Mutating a minibinder against an archaeal restriction endonuclease

The target was an archaeal restriction endonuclease, or possibly one domain of it: MNEKERFTKYVWPKVKDFFNKYGPANYDGYQKGKGWLGPYIWSENGDTVKVITRFCEEEFGWDIVHNESKICKYMYANFPLKGETAKERKSIDIDITNAKKCKNAKDFRNLKHTLFIEVKHIKKGAIYNDPNKKKEGFINDCAKLQKQLDLKRCGYAIAILIDDGDENGEPFIKKCDKLKNEIKKCCPDVEPLIWQKN

The starting binder was an 82-residue helical protein: MRIMTEEEFREMKELLRELLSSKGGGGINPPFFEELLNSSREQLEKLYRRMKNPRKRRELKRQYGDDFHLIKMIFHAFVDDD

Predicted complex (target, then binder):
């Protein structure tokens, strides 16, 4: 069972359970100055990615899970591949890679990562929630991951979308199956995993 | 407990020199890597043991920020850990 399959089978259900229990609170669940407030206090980079990273560490081990690291940025800024742009050298949200295969500095420079994971969180109550722009952002994340797969920088890639829903409790992304089909066409090797508040 | 071999130490230093010599650096803080490059094998072994200790690890994450994960991956690559 490869790392993408392990994530999908053992990690993703825990992520879904977490967001089912602690996903967006509406204003009825908010208490001023007291605590957890749901999506408008959730930071994608500070909270959502870190929760998912913790579940990854439980499954894969702390040693091979790398969170918001500059490894891809630093390595690839110094050793870019032909046709690569600065966007493609950005940090990856979660990088699951066993570096123990390296024997020397050259092996480390040419390290093929195992599983790249990008996370997008559409937060309830965000001032600029436009479903079309958020959908485009998720597709762009998938395209960046597909490029990394095409460049042979990683073996597997997962794009995660956490959709808190709108003010009425409806999903921000209305046609999830259509979105997944579009991703399958343009990004055939990227696995989209989507959670929506039900 | 693990002890770095001479070969592991040499290869880690080679990587650190290479990363520091790259002018495009990607915004990595040179003092972190310069500090590691100037460290003795004993000092690197101490750092590695601190990284494996959950309490000390939190301090290192705070001290090194996002660079912590690059440092962790370098140690994972070159130091044999049973």
């Amino acid at each position: 069972m490869n790392e993408k399959e392990r994530f999908t089978k053992y990690v993703w259900p825990k992520v879904k359970d977490f967001f089912n229990k602690y996903g967006p609170a509406n204003y009825d669940g908010y208490q001023k100055g007291k605590g957890w407030l749901g999506p408008y206090i959730w930071s994608e980079n500070g909270d959502t990615v870190k929760v998912i990273t913790r579940f990854c560490e439980e499954e894969f081990g702390w040693d091979i899970v790398h969170n918001e690291s500059k490894i891809c940025k630093y390595m690839y800024a110094n050793f870019p591949l032909k046709g690569e742009t600065a966007k493609e050298r950005k940090s990856i949200d979660i990088d699951i890679t066993n570096a123990k295969k390296c024997k020397n500095a050259k092996d480390f420079r040419n390290l093929k990562h195992t599983l790249f994971i990008e996370v997008k969180h559409i937060k309830k109550g965000a001032i600029y929630n436009d479903p079309n722009k958020k959908k485009e952002g998720f597709i762009n994340d998938c395209a960046k991951l597909q490029k990394q797969l095409d460049l042979k920088r990683c073996g597997y890639a997962i794009a995660i979308l956490i959709d808190d829903g709108d003010e009425n409790g409806e999903p921000f992304i209305k046609k999830c199956d259509k979105l997944k089909n579009e991703i399958k066409k343009c990004c055939p090797d990227v696995e989209p995993l989507i959670w929506q508040k039900n | 407990m693990r002890i770095m071999t001479e070969e592991e130490f040499r290869e880690m230093k080679e990587l650190l020199r290479e990363l520091l010599s790259s002018k495009g650096g990607g915004g990595i803080n040179p003092p972190f890597f310069e500090e590691l490059l100037n460290s003795s094998r004993e000092q690197l072994e101490k750092l590695y043991r601190r990284m494996k200790n959950p309490r000390k690890r939190r301090e290192l994450k705070r001290q090194y920020g996002d660079d912590f994960h690059l440092i962790k991956m370098i140690f994972h690559a070159f130091v044999d850990d049973d």

The site on the target combined hydrophobic residues such as W62, I71, Y74 and F108 with polar ones such as D63, H66, N78, K100 and R109. The binder laid its sixth helix across this surface, with its first helix alongside, near target A105 and R109.

All the structures and outcomes here were computed, and none was measured in an experiment. A script chose the mutations, and each mutant was compared with the parent, meaning the best design up to that point. Mutations always refer to the binder.

The first mutant was I28L+H69V+H76L. Binder I28 had rested on target Y74, H69 had touched target H66 and hydrogen bonded to the backbone of N67, and H76 had lain against target D63, A99 and K100 while hydrogen bonding to N98. The combination was predicted to be beneficial, and it became the parent. L28 kept target Y74, V69 met H66 and S69, and L76 kept D63 and K100, while binder M51 and K52 reached target W62. Both histidines' hydrogen bonds were gone, so nonpolar packing may have been worth more here, though no single mutation could take the credit.

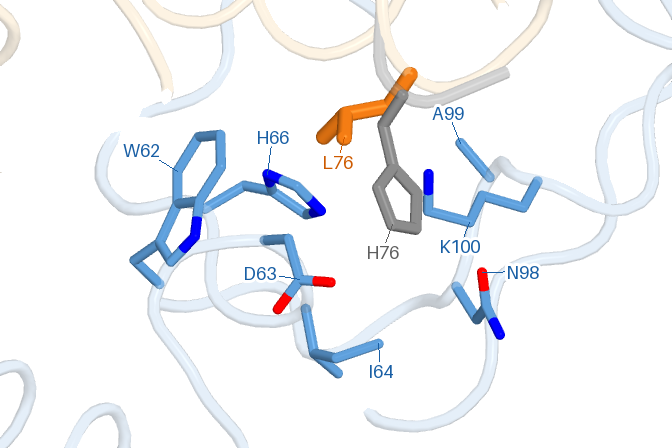
H76L near target D63, N98, A99 and K100, with the old side chain in gray, the new one in orange and target residues in blue. These views use one predicted model apiece and draw its polar contacts as dashes; the description keeps to bonds found in a majority of the models.

M73Y+F78Y introduced two tyrosines. Binder M73 had sat among target H66, I71 and F108, and F78 against target N104, A105 and F108. The pair was predicted to destabilize the complex severely. Y73 did gain hydrogen bonds to target D95 and H113, and Y78 to the backbone of K103 and N104, but Y78 left F108 and binder E11 lost its hold on N104 and A105. The new polar bonds apparently did not pay for the disturbed packing.

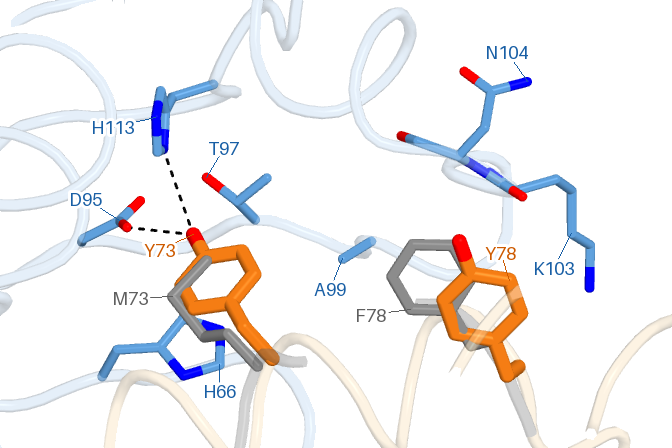
M73Y+F78Y with target H66, D95, K103, N104 and H113.

M73K changed only the methionine nestled against target H66, I71 and F108. It was expected to reduce affinity sharply, and the binder had no reliable placement on the target. Lysine resembles methionine in length and flexibility, so the likely problem was burying its charge in a largely hydrophobic pocket.

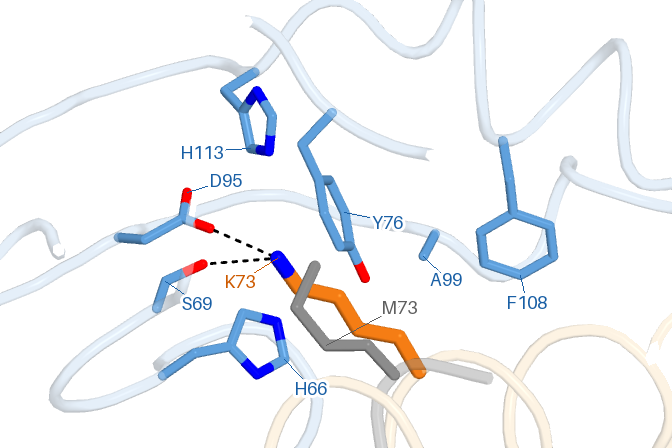
M73K with target H66, D95, A99, F108 and H113.

V69L added one carbon to the binder valine that touched target H66 and S69. The prediction was strongly deleterious. L69 kept target H66 but traded S69 for E68, and binder L15 lost target M75. Leucine branches farther from the backbone than valine and may have fitted less well, but these modest shifts did not explain so large a loss.

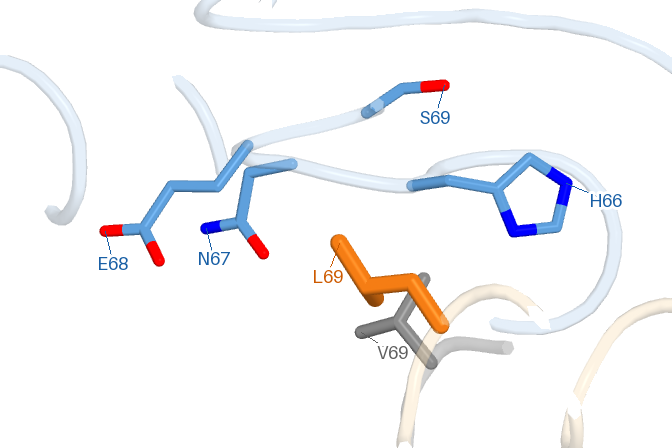
V69L with target H66, N67, E68 and S69.

V69I+K72Q altered the same valine along with binder K72, which had hydrogen bonded to target H66 and to the backbone of W62 and V65. This mutant was predicted to destabilize the complex greatly, leaving no dependable binding mode. Glutamine is shorter than lysine and uncharged, so it probably could not maintain that network, although the isoleucine may have contributed.

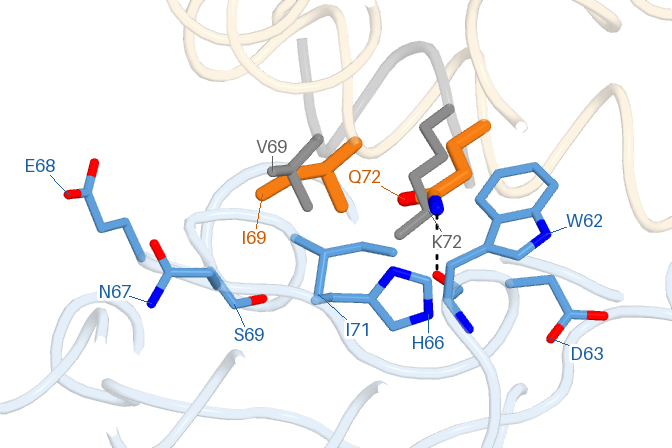
V69I+K72Q with target W62, D63, H66 and S69.

In E11D+R57Y+V69A, binder E11 had touched target N104 and hydrogen bonded to the backbone of A105, R57 had leaned on target W62, and V69 on H66 and S69. The three together were predicted to be deleterious. Y57 still met target W62, but D11 hardly reached its partners and A69 lost H66. Shortening two side chains plausibly loosened the fit.

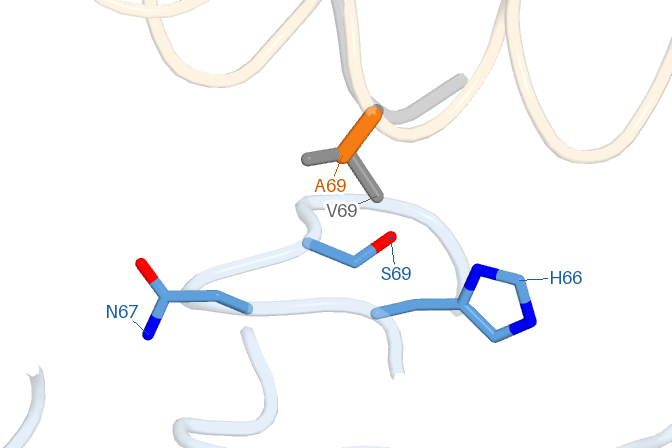
V69A with target H66, N67 and S69.

R57Y+A77E replaced the arginine on target W62 and a small binder alanine facing target C102 and F108. A large drop in affinity was expected, and no convincing complex emerged. Since Y57 had kept its contact in the previous mutant, suspicion fell mainly on E77, which would push a carboxylate into a tight, nonpolar space.

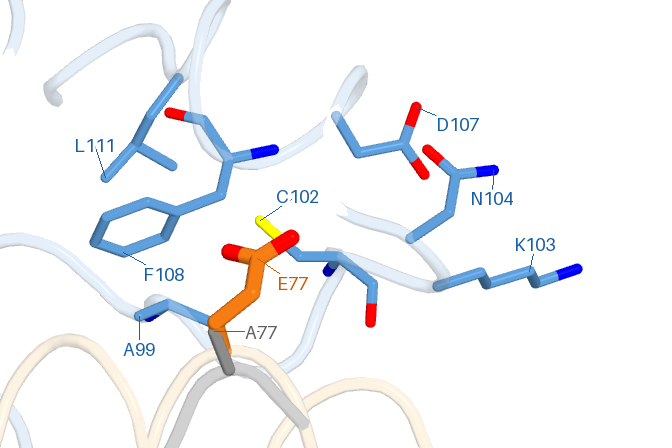
A77E, overlaid on the parent's pose, with target A99, C102, F108 and L111.

Next came L15I+G24K+L76H. Binder L15 had touched target M75 and F108, the backbone of G24 had hydrogen bonded to target N78, and L76 had rested on D63 and K100. Affinity was expected to fall. I15 kept its partners and added target A105, and H76 recovered its hydrogen bond to N98. However, K24 lost the bond to target N78 and sat near the like charge of R89, while binder M51 and K52 left W62. Any of these losses could have outweighed the restored bond.

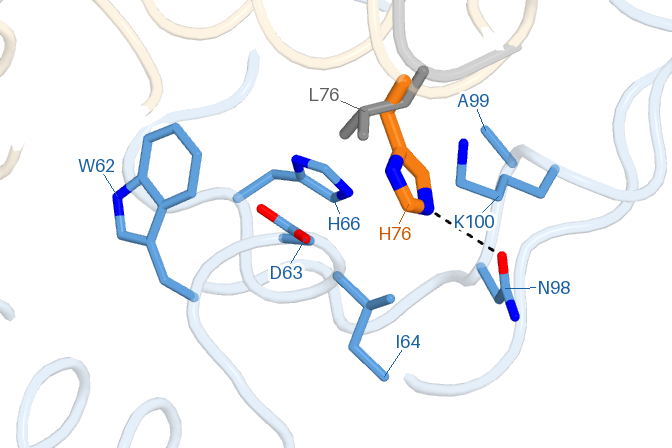
L76H with target D63, N98, A99 and K100.

K23Q+L76D changed binder K23, which only grazed target N78, and the leucine lying on target D63 and K100. It was predicted to be highly deleterious, with no trustworthy pose. An aspartate might have paired with target K100, but it would also face D63 and give up the leucine's nonpolar surface, making it the likelier culprit.

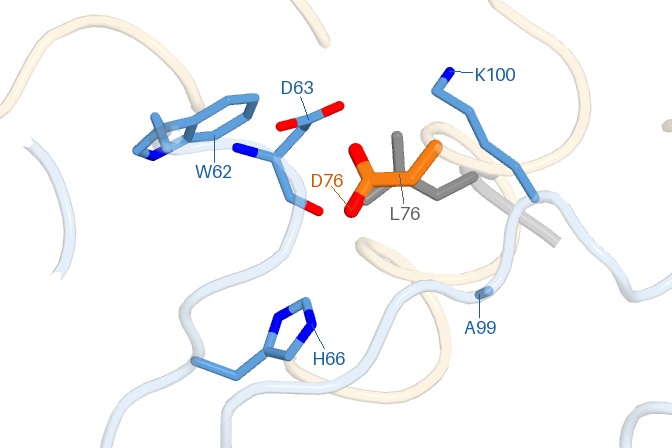
L76D with target D63, A99 and K100.

L28W+M51K involved two binder residues that lay on aromatic rings, L28 on target Y74 and M51 on target W62. The complex was predicted to be much less stable, and the binder found no clear position. Tryptophan may have been too bulky, or lysine a poor substitute for methionine's nonpolar contact, and the two effects could not be separated.

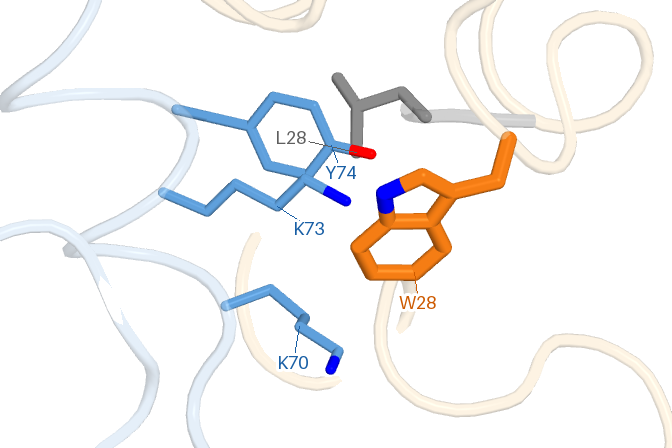
L28W, overlaid on the parent's pose, with target K70, K73 and Y74.

In L19F+M51R+L76P, binder L19 had touched target Y74 and M75, M51 had touched W62, and L76 had touched D63 and K100. This set was expected to reduce affinity drastically and gave no reliable complex. Proline cannot donate the backbone hydrogen bond a helix needs, so P76 probably distorted the main binding helix, whatever the other two did.

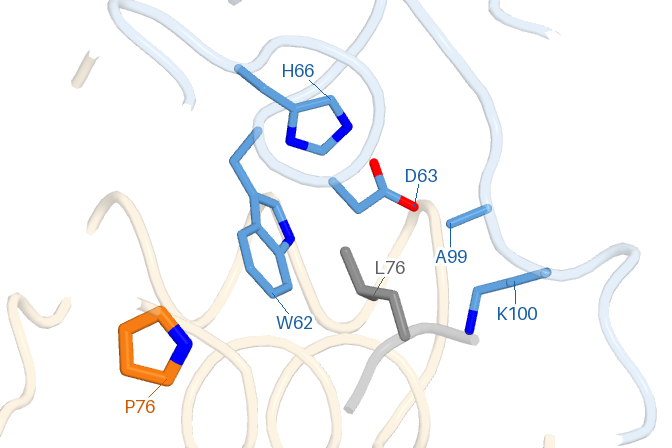
L76P, overlaid on the parent's pose, with target D63, A99 and K100.

E18W replaced the binder glutamate that formed a salt bridge with target R109. On its own it was predicted to be strongly deleterious, and the binding mode became uncertain. Tryptophan can stack on arginine, but here the charge pair seemed to matter more, or the large ring did not fit.

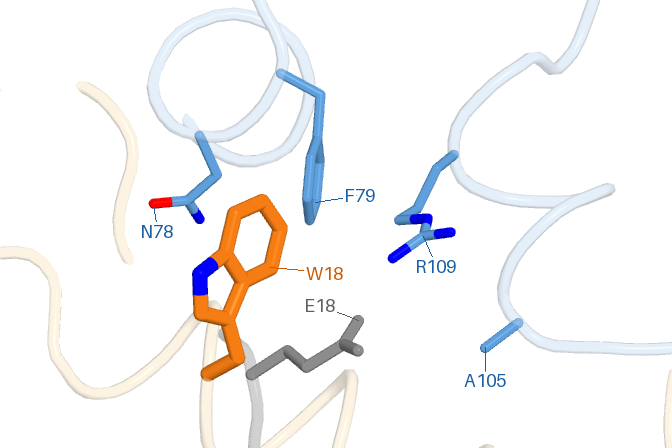
E18W, overlaid on the parent's pose, with target F79, A105 and R109.

Q43E changed a residue in the binder's fourth helix that had no consistent contact with the target. The mutation was predicted to stabilize the complex and was carried into the new parent. E43 also stayed clear of the target, although binder L70 gained contact with target F108. The contacts gave no direct explanation, and an effect on the binder's fold or overall charge was only a possibility.

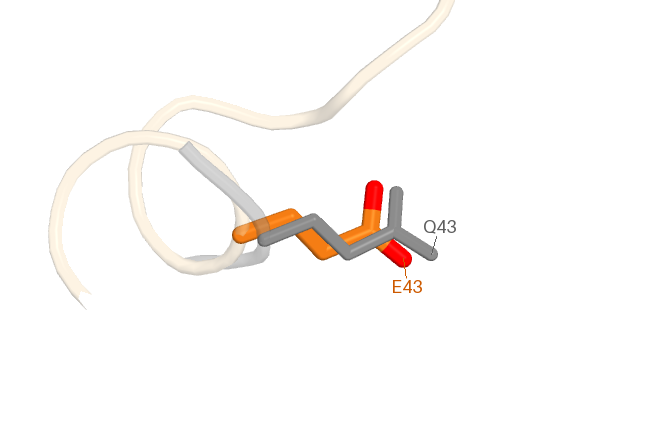
Q43E, with no target residue close enough to be drawn.

G26L+M73K combined a change at binder G26, which had no lasting target contact, with lysine in place of the methionine on target H66, I71 and F108. The predicted effect was severely deleterious, without a credible pose. M73K alone had done the same, so the buried charge could have accounted for it, and little was learned about L26.

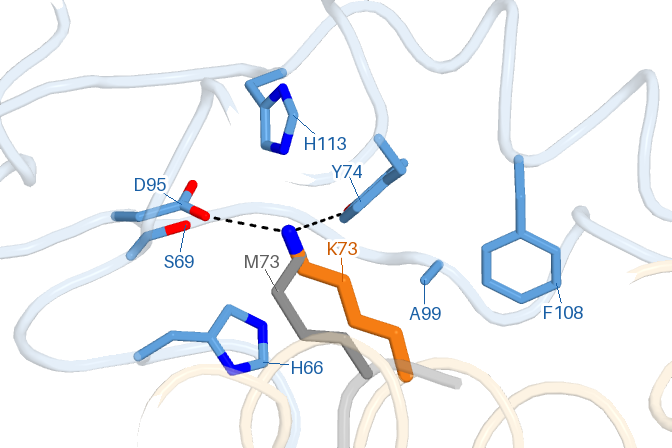
M73K with target H66, D95, A99, F108 and H113.

G26L+A77V paired that glycine substitution with a change to the binder alanine facing target A99, C102 and F108. It was expected to enhance affinity, and both mutations passed into the parent. V77 kept the same partners and L26 made no regular target contact. Elsewhere, binder K61 hydrogen bonded to target N67 and L70 reached M75, while L15 lost M75 and F78 lost F108. Valine may have filled the nonpolar space better, or leucine may have steadied the second helix, but neither was tested alone.

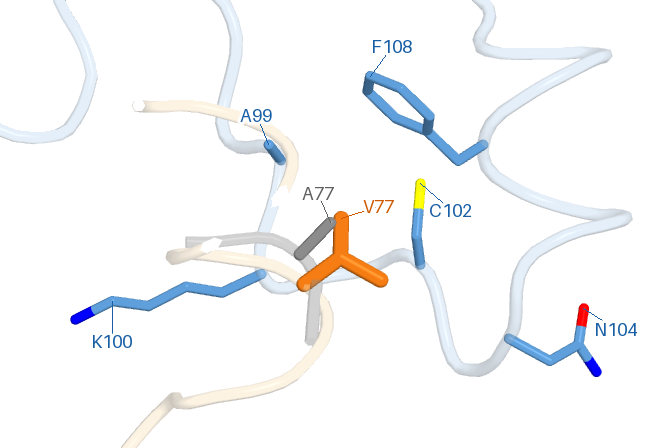
A77V with target A99, C102 and F108.

M73K+F75A changed the methionine, now against target H66, A99 and F108, and binder F75, which made no steady contact with the target. The pair was predicted to destabilize the complex heavily, and no well-defined pose remained. Lysine at 73 was again a sufficient explanation, which left the role of F75 unknown.

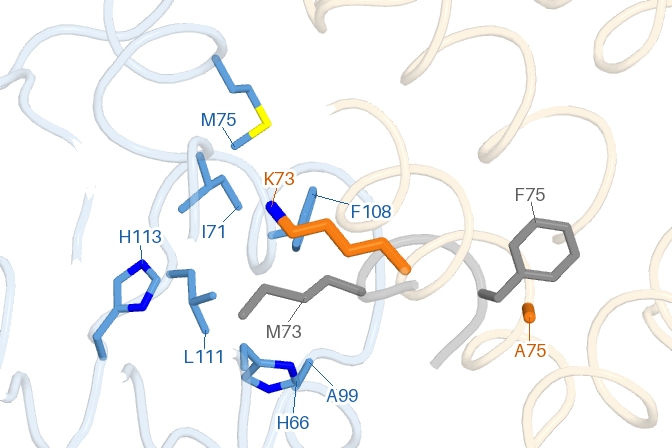
M73K+F75A, overlaid on the parent's pose, with target H66, I71, A99 and F108.

E11W+K23R replaced binder E11, which touched target N104 and bonded to the backbone of A105, and K23, whose backbone now hydrogen bonded to target N78. Affinity was expected to drop steeply, and the binder could not be placed with confidence. Arginine preserves lysine's charge and backbone, so losing the glutamate's hydrogen bond to a bulky ring was the more plausible cause.

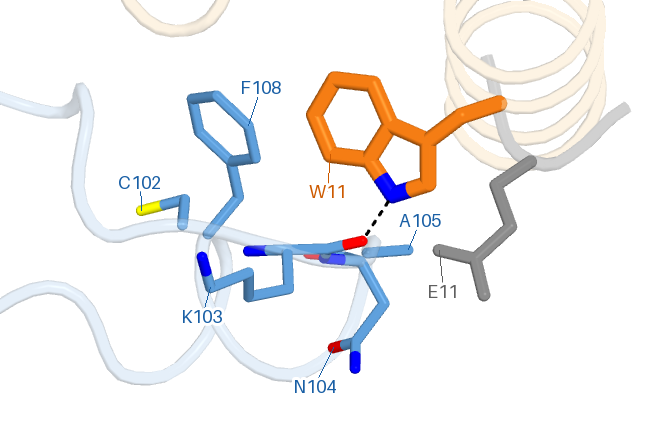
E11W with target N104, A105 and F108.

The best design overall carried G26L+I28L+Q43E+H69V+H76L+A77V. It was predicted to be far better than the starting binder, with a confidently modelled interface.

Its sequence was: MRIMTEEEFREMKELLRELLSSKGGLGLNPPFFEELLNSSREELEKLYRRMKNPRKRRELKRQYGDDFVLIKMIFLVFVDDD

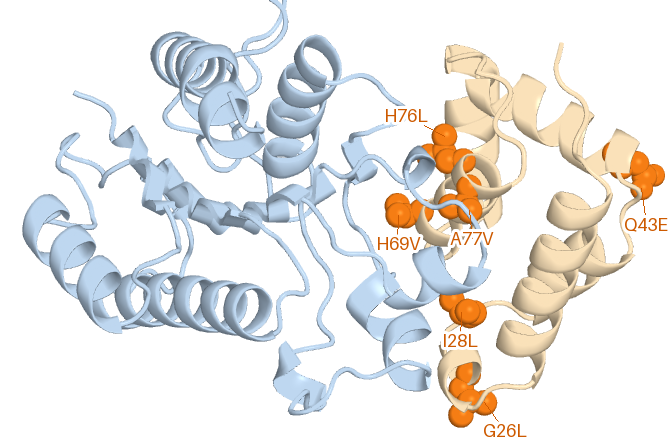
The whole final complex, with the target in pale blue, the binder in pale orange and the side chains that differ from the start as orange spheres.

For this target, the predictions favored a nonpolar face on the binder's sixth helix. L70, M73, I74 and V77 gathered around target F108, with flexible, uncharged methionine preferred at 73 and a small hydrophobic residue at 77. Valine suited 69, beside target H66 and S69, and leucine suited 76, against D63, A99 and K100. Around this core, binder L28 covered target Y74, and M51, K52 and R57 lay on W62.

The favored polar contacts were specific: lysine at binder 72 for the target backbone at W62 and V65, glutamate at 11 for the backbone of A105, and glutamate at 18 for R109. Away from the interface, glutamate at 43 was also preferred.

The predictions argued most directly against lysine at 73, leucine at 69 and tryptophan at 18. Acids at 76 or 77, proline in the binding helix, and tryptophan at 11 or 28 also looked best avoided, though each was seen only alongside other mutations. Extra hydrogen bonds were not favored when they came at the cost of existing packing.